# Minibinder designs against an Artemisia annua ankyrin repeat protein

The target is an ankyrin repeat-containing domain-containing protein from Artemisia annua.

Target sequence: MFRVTDKSTNNGNTTLHITVNSSKNHELLELLLEQIPVSTQLMKLKNSDGSTLLQVAAIVGYTKAANILVTRDRDLLIAKDNKDQTPLAIALSNMHTETFGVCLITSIQEQRIILCLLVQMVTSC

Starting binder sequence: PNYAILQIVEPVLENGGTPESVEDAISRIKELIKEYENKTSTEAKRYLNVAKSVLKYLEETLDLVQN

Modelled complex:
């Protein structure tokens, strides 16, 4: 009875962590994410290094996974690992400037969509 | 570490990407680039390349938030 959020390695990695780290297969990542409840807070899903899925994506420079993850749960951007580093700090430290830029742009796109919907509901002007 | 670059970008995320916050970050990153552009060490050149990449993404962000 394995769930994709169950820890499966000595380093506390879940199936999701392994998929982001090694597979380079964004379709597999999306399928696995569909298996978890929508209420699951991904920022609390950490391995033994304190890394969330987005921090793993930032370490390896997996830009498409970063886009998928930020779109699903923007709060991943504020998560800190055991070295007190955010995903953006990790991406820059590893010279993954494309992954850094996509995290920034995707986060802003998602906030603007929410803001536009709220303004439309409050005002018709 | 790229700490100064992160401090420049962080307010853009915290403020929800307002045009004012993005324009401020662009101005600050350009100042950082100007400070380092005449330095010749390998470390300074690497830092400058990262700063220029960040400027590119900030400019793309500004285009996004102005539309």
């Amino acid at each position: 009875m394995f769930r994709v959020t169950d820890k499966s390695t000595n380093n506390g990695n879940t199936t999701l962590h392994i998929t982001v780290n090694s597979s380079k297969n964004h379709e597999l990542l999306e399928l696995l994410l569909e298996q978890i409840p929508v209420s699951t807070q991904l920022m609390k899903l950490k391995n033994s290094d304190g890394s969330t899925l987005l921090q793993v994506a930032a370490i390896v420079g997996y830009t498409k996974a970063a886009n998928i993850l930020v779109t699903r749960d923007r709060d991943l951007l504020i998560a800190k690992d055991n070295k007190d580093q955010t995903p953006l700090a990790i991406a820059l430290s590893n010279m993954h400037t494309e992954t850094f830029g996509v995290c920034l742009i995707t986060s802003i796109q998602e906030q603007r969509i929410i803001l536009c919907l709220l303004v439309q509901m409050v005002t018709s002007c | 570490p790229n700490y100064a670059i992160l401090q420049i970008v962080e307010p853009v995320l915290e403020n929800g990407g307002t045009p004012e916050s993005v324009e401020d970050a662009i101005s600050r990153i350009k100042e950082l680039i100007k400070e380092y552009e005449n330095k010749t060490s390998t470390e300074a050149k690497r830092y400058l390349n990262v700063a220029k990449s960040v400027l590119k993404y900030l400019e793309e962000t500004l285009d996004l938030v102005q539309n």

All structures and binding effects described here are computed estimates that only experiments could confirm.

## 1. Gly16 to Ala

Changing the binder's Gly16 to Ala makes the modelled interaction stronger than in the starting design, and this becomes the baseline. The residue lies in the loop after helix 1, where glycine grazes target Ile108 and Gln111. Alanine keeps only the light touch on Gln111, while binder Leu6 and Val9 lose contact with target Leu88 and Leu104, respectively. These contacts do not explain the gain, though alanine may help by making the loop less flexible.

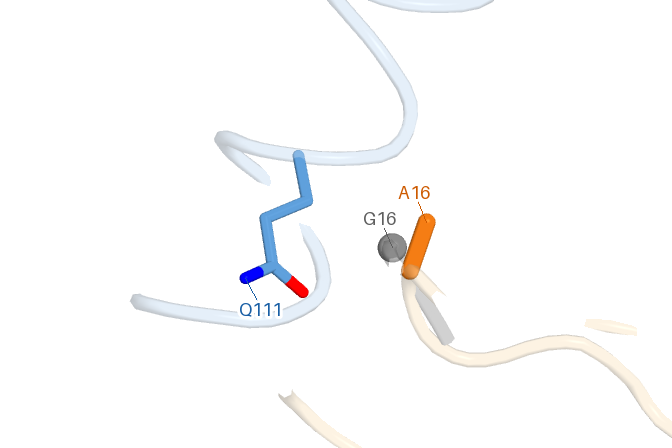
Gly16 to Ala beside target Gln111, with the old residue in gray, the new one in orange and the target in blue. Here and below, any dashes link polar atoms that lie close in one sampled model; the text counts only contacts that most of the models share.

## 2. Leu13 to Ile

With Leu13 changed to Ile in helix 1, the design is a poorer predicted binder, so leucine stays. Leucine rests against target Ile108 and makes a backbone hydrogen bond to Gln111. Isoleucine meets target Leu104 and Ser107 instead and lacks that bond. Binder Val12 and Ala16 gain contacts, but Leu64 leaves target Gln109 and Val65 loses its backbone hydrogen bond to target Arg112. Branching closer to the backbone may shift how the binder sits, even though hydrophobicity hardly changes.

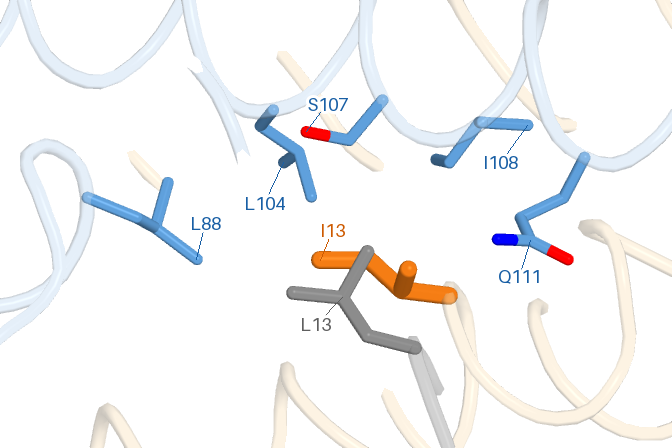
Leu13 to Ile among target Leu88, Leu104, Ser107, Ile108 and Gln111.

## 3. Asn2 to Ile and Thr61 to Leu

Pairing Asn2 to Ile with Thr61 to Leu leaves predicted affinity about the same, and neither edit is kept. At the start of helix 1, isoleucine still touches target Leu92 but cannot make asparagine's hydrogen bond to its backbone. In helix 3, leucine extends threonine's contact with target Ile108 to include Leu104 and Ile105. Binder Val9 also regains target Leu104. The added hydrophobic contact could offset the lost bond, or both edits could matter little.

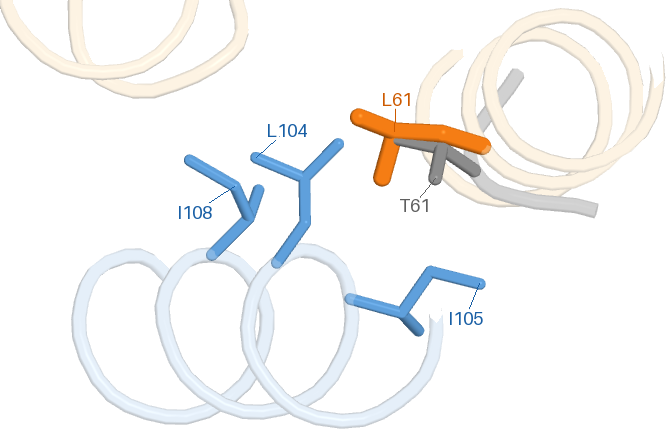
Thr61 to Leu with target Leu104, Ile105 and Ile108.

## 4. Tyr57 to Phe

Tyr57 to Phe, in helix 3, is strongly disfavored by the calculation and is dropped. In the baseline, tyrosine lies against target Thr97 and Gly101, where the absence of a glycine side chain leaves room for a ring. With phenylalanine, the binder can no longer be placed reliably on the target. Only the hydroxyl is removed, which suggests that it matters, but the baseline contacts show no hydrogen bond that would explain why.

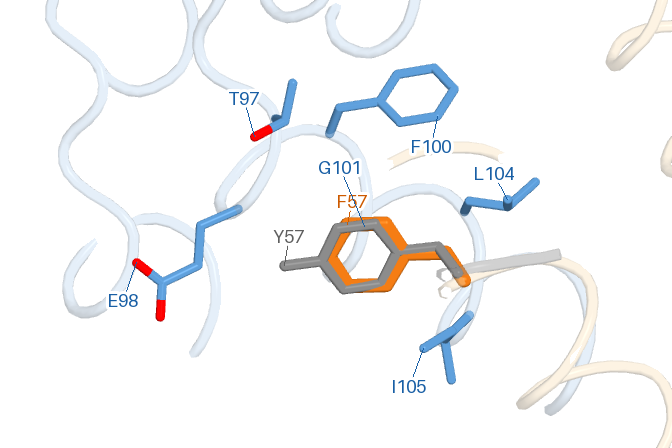
Tyr57 to Phe near target Thr97, Glu98, Phe100, Gly101, Leu104 and Ile105.

## 5. Asn2 to His

Replacing Asn2 with His is computed to be roughly neutral, and the baseline stands. Histidine touches target Ser93, giving up both asparagine's contact with Leu92 and the hydrogen bond to its backbone. That bond therefore appears dispensable, perhaps because a residue at the exposed tip of a helix can bond with water just as readily.

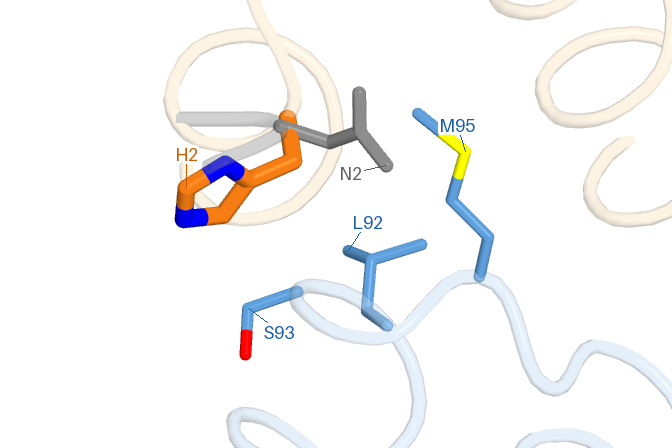
Asn2 to His alongside target Leu92, Ser93 and Met95.

## 6. Ser53 to Ala and Tyr57 to Asp

Together, Ser53 to Ala and Tyr57 to Asp are expected to reduce affinity sharply, so the pair is discarded. Both positions lie in helix 3, with serine touching target Thr97 and tyrosine covering Thr97 and Gly101. The edited binder has no dependable docked arrangement. Aspartate removes the ring and brings a negative charge near target Glu98. Given the phenylalanine result, it is the likelier cause, although this design cannot separate the edits.

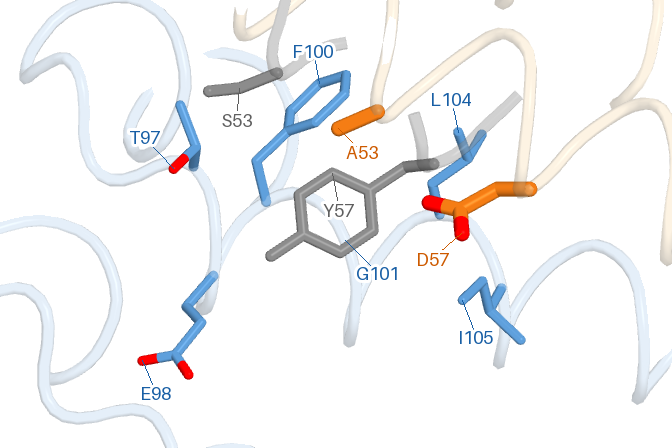
Tyr57 to Asp and Ser53 to Ala, with target Thr97, Glu98, Phe100, Gly101, Leu104 and Ile105.

## 7. Ser53 to Asn

The modelled interaction gets weaker when Ser53 is changed to Asn, and serine remains in the baseline. Both side chains touch target Thr97, so the contacts alone do not account for the loss. The larger amide gains no hydrogen bond to the target and may fit poorly where helix 3 passes close to that threonine.

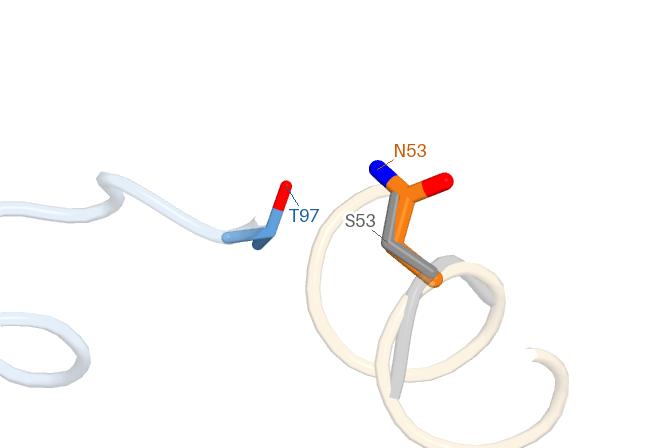
Ser53 to Asn next to target Thr97.

## 8. Asn2 to Tyr and Pro19 to Tyr

Asn2 to Tyr combined with Pro19 to Tyr gives essentially no change in predicted binding, and neither is carried forward. Tyr2 spans target Leu92 and Ser93 without asparagine's backbone-directed hydrogen bond. Position 19, in helix 2, makes no lasting contact with the target as either residue. Along helix 1, Leu6 and Val9 regain target Leu88 and Leu104, while Ile5 leaves target Leu92. Position 2 again looks tolerant of quite different side chains.

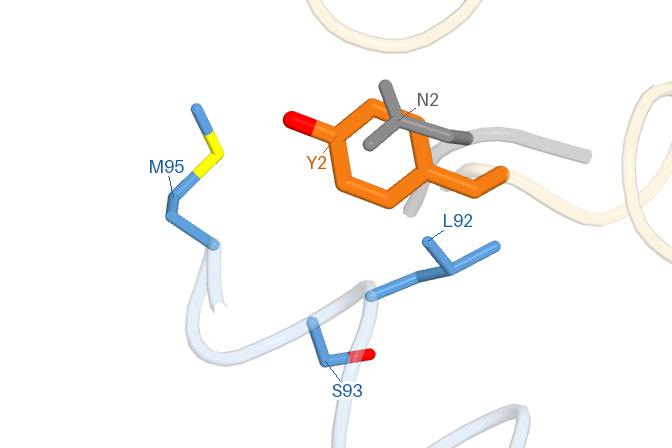
Asn2 to Tyr with target Leu92, Ser93 and Met95.

## 9. Val50 to Met

Val50 to Met yields a much poorer predicted binder and is set aside. From helix 3, valine contacts target Met95 and Thr97. Methionine keeps both and reaches Leu92 too, while binder Val12 settles against target Ile108. The added contacts do not explain such a large loss. One possibility is that the long, flexible side chain is hard to accommodate beside the target's Met95 loop.

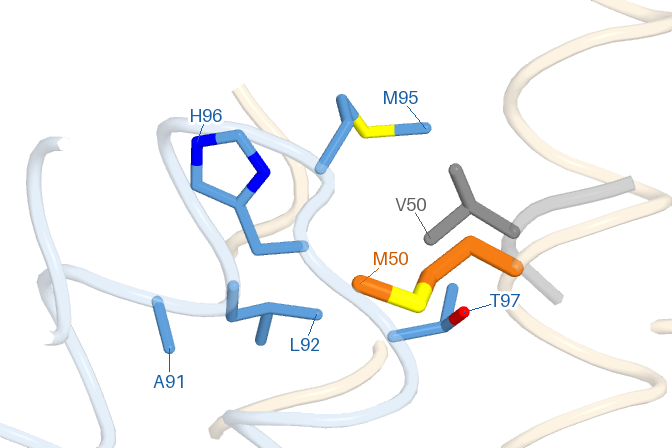
Val50 to Met amid target Ala91, Leu92, Met95, His96 and Thr97.

## 10. Val12 to Leu

Lengthening Val12 to Leu in helix 1 is computed to be unfavorable, so valine is retained. Valine only skims target Ile108, and leucine brushes Ile108 and Gln111 just as lightly. Elsewhere, binder Leu6 and Val9 regain target Leu88 and Leu104, and binder Glu10 forms a hydrogen bond to target Thr86. The extra bulk finds no snug site of its own, but the contacts give no clear reason for the decline.

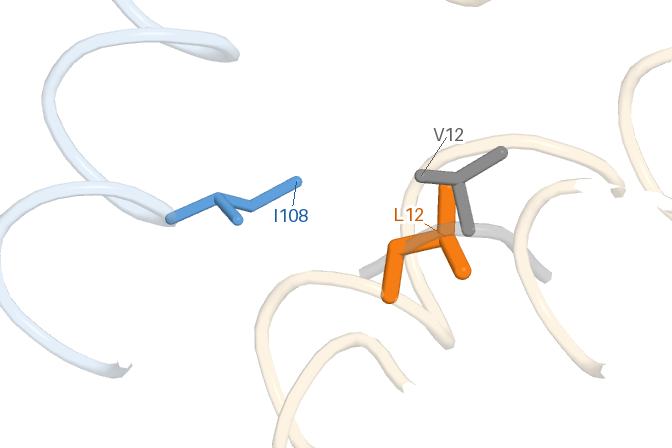
Val12 to Leu beside target Ile108.

## 11. Ser53 to Ala and Leu64 to Met

The calculation favors Ser53 to Ala together with Leu64 to Met, and both helix 3 edits join Ala16 in the new baseline. Alanine keeps serine's contact with target Thr97, and methionine keeps leucine's contacts with target Ile108 and Gln109. Binder Val12 also moves into firmer contact with Ile108.

Alanine is small and supports helix formation, while unbranched methionine may mold more easily to the target surface, so either could contribute. The result also supports the view that Asp57 caused the loss in design 6.

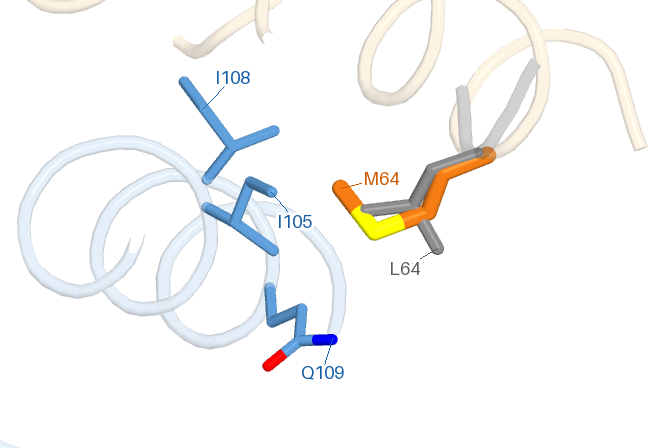
Leu64 to Met with target Ile105, Ile108 and Gln109.

## 12. Glu60 to Asp

Shortening Glu60 to Asp makes the modelled interaction far weaker, and the edit is rejected. This helix 3 glutamate has only glancing contact with target Ile105, yet the aspartate variant's position on the target becomes uncertain. So slight a contact cannot readily explain the effect. Aspartate keeps the charge but holds it nearer the backbone and is a poorer helix former, which might unsettle the helix that also carries Tyr57.

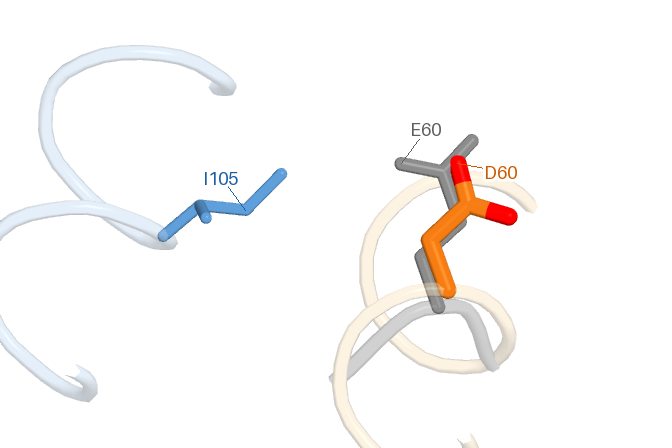
Glu60 to Asp near target Ile105.

## 13. Leu13 to Asn

Leu13 to Asn is expected to reduce affinity greatly, and the baseline keeps leucine. Its contact with target Ile108 and backbone hydrogen bond to Gln111 give way to a complex that cannot be modelled with confidence. A polar amide is probably a poor match for this largely hydrophobic patch. Taken with the isoleucine result, this suggests that position 13 depends on both nonpolar character and leucine's shape.

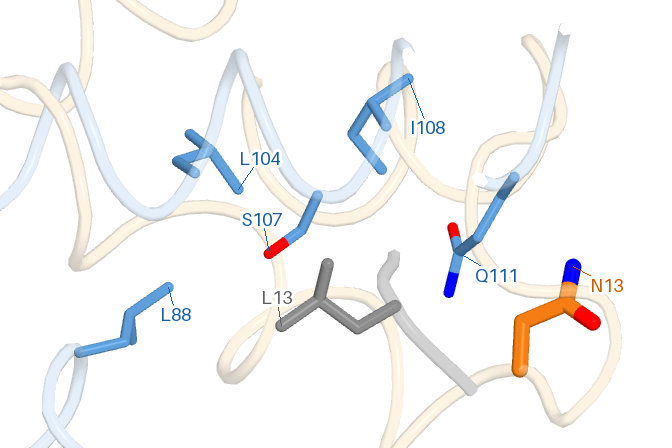
Leu13 to Asn, laid onto the earlier design's pose, with target Leu88, Leu104, Ser107, Ile108 and Gln111.

## 14. Arg46 to Ser and Tyr57 to Leu

Combining Arg46 to Ser with Tyr57 to Leu is computed to be highly unfavorable, so neither is adopted. In the baseline's helix 3, arginine lies along target Met95 and tyrosine meets Thr97 and Gly101. No trustworthy binding mode emerges for the variant. Serine lacks arginine's reach, and leucine lacks both the ring and the hydroxyl. Every design without Tyr57 fares badly, so this one cannot establish whether Arg46 is needed.

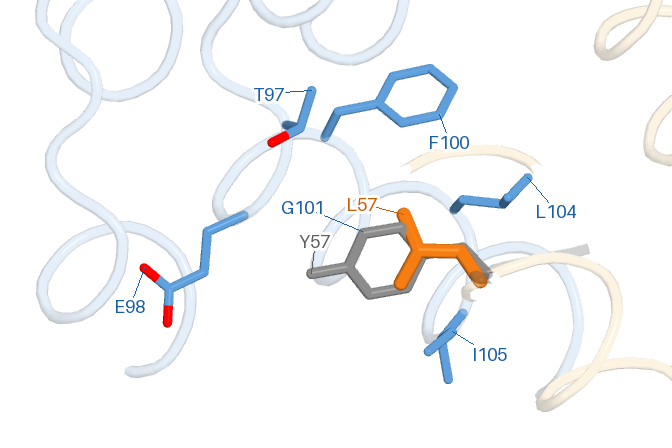
Tyr57 to Leu near target Thr97, Glu98, Phe100, Gly101, Leu104 and Ile105.

## 15. Val9 to Ala

Trimming Val9 to Ala produces a far poorer predicted binder, and valine stays. Valine presses against target Phe100 from helix 1, whereas alanine hardly reaches it. Further along the helix, Val12 and Leu13 both lose target Ile108, and Leu13's backbone hydrogen bond to Gln111 disappears. Binder Tyr57 gains contact with target Glu98, but this evidently does not compensate. Valine seems to fill a hydrophobic space that helps seat the rest of helix 1.

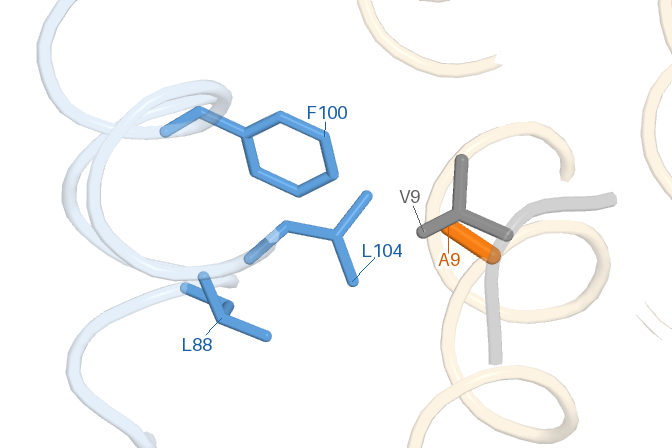
Val9 to Ala facing target Leu88, Phe100 and Leu104.

## 16. Val50 to Asn

Val50 to Asn is expected to enhance affinity, and it enters the baseline. Where valine touches target Met95 and Thr97, asparagine contacts Leu92 and Met95 and forms a hydrogen bond to the Leu92 backbone. Binder Leu6, Ala16 and Asn49 gain contact with target Leu88, Gln111 and Met95, respectively, while Val12 and Leu13 lose target Ile108.

Methionine also reaches Leu92 from this position but fares badly, so reach alone is unlikely to be the reason. A compact amide able to bond to the target backbone is the more plausible advantage.

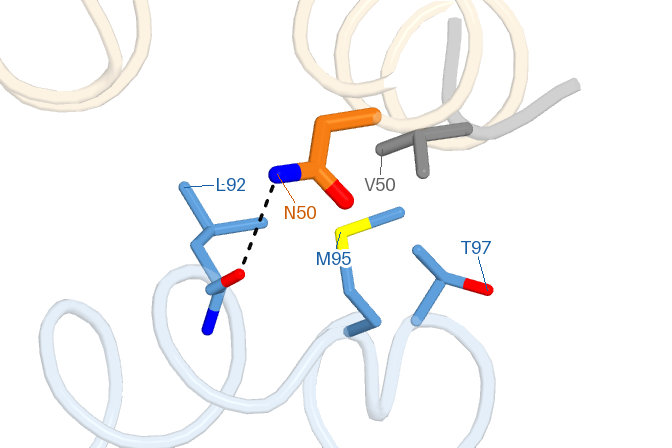
Val50 to Asn with target Leu92, Met95 and Thr97.

## 17. Ala16 to His and Met64 to Leu

Ala16 to His, made along with Met64 to Leu, is disfavored by the calculation, and the baseline is unchanged. In the loop, histidine keeps alanine's contact with target Gln111. In helix 3, leucine keeps target Gln109 but loses methionine's contact with Ile108, and neighboring Val65 loses its backbone hydrogen bond to target Arg112. These losses fit a benefit from methionine, though the bulkier histidine could also be responsible.

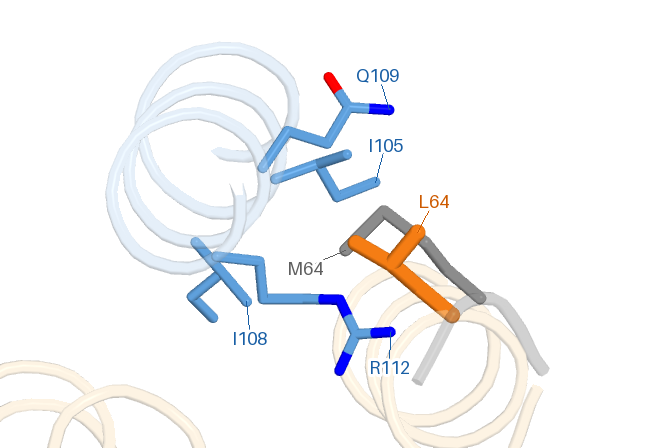
Met64 to Leu beside target Ile105, Ile108, Gln109 and Arg112.

## The final design and what the target favors

Design 16 is the best overall, carrying Gly16 to Ala, Val50 to Asn, Ser53 to Ala and Leu64 to Met. It is a much better predicted binder than the starting design, and its interface is modelled with confidence.

Final binder sequence: PNYAILQIVEPVLENAGTPESVEDAISRIKELIKEYENKTSTEAKRYLNNAKAVLKYLEETLDMVQN

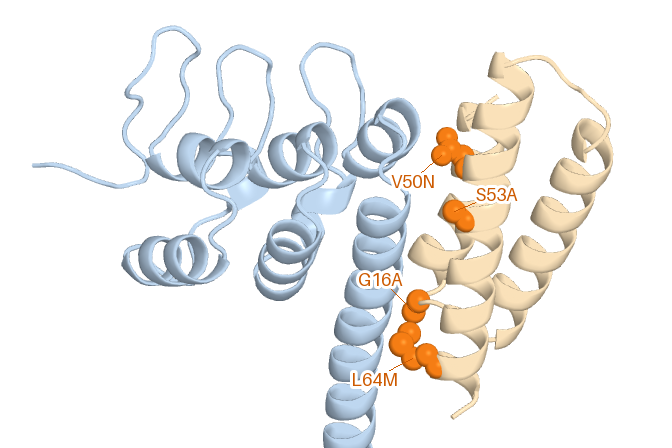
The final complex, with the target in pale blue, the binder in pale orange and side chains that differ from the start as orange spheres.

The predictions favor a binder that lays helices 1 and 3 along a mostly helical, largely hydrophobic target surface. Helix 1 supplies nonpolar side chains of the right size: Ile5 meets target Leu92, Leu6 covers Leu88, Ala89 and Leu92, Val9 meets Phe100, and Leu13 meets Leu104. Position 2 is permissive, and in the following loop alanine is preferred to glycine at position 16, beside target Gln111.

On helix 3, the predictions favor Asn50 bonding to the target's Leu92 backbone, a small residue at position 53 against target Thr97, Tyr57 over target Gly101, and Glu60 left intact. Binder Arg46 and Asn49 flank target Met95, Val54 meets target Phe100, and Thr61 and Met64 cover target Ile108. Val65 adds a backbone hydrogen bond to target Arg112. Ala53 and Met64 are supported only as a pair.

The calculations argue most strongly against replacing binder Tyr57, shortening Val9 or Glu60, making position 13 polar, or putting methionine at position 50. Leu12, Ile13 and Asn53 carry smaller predicted penalties. Extra contacts alone are a poor guide on this target, where the predictions appear to reward side-chain fit and a well-placed polar group over added bulk.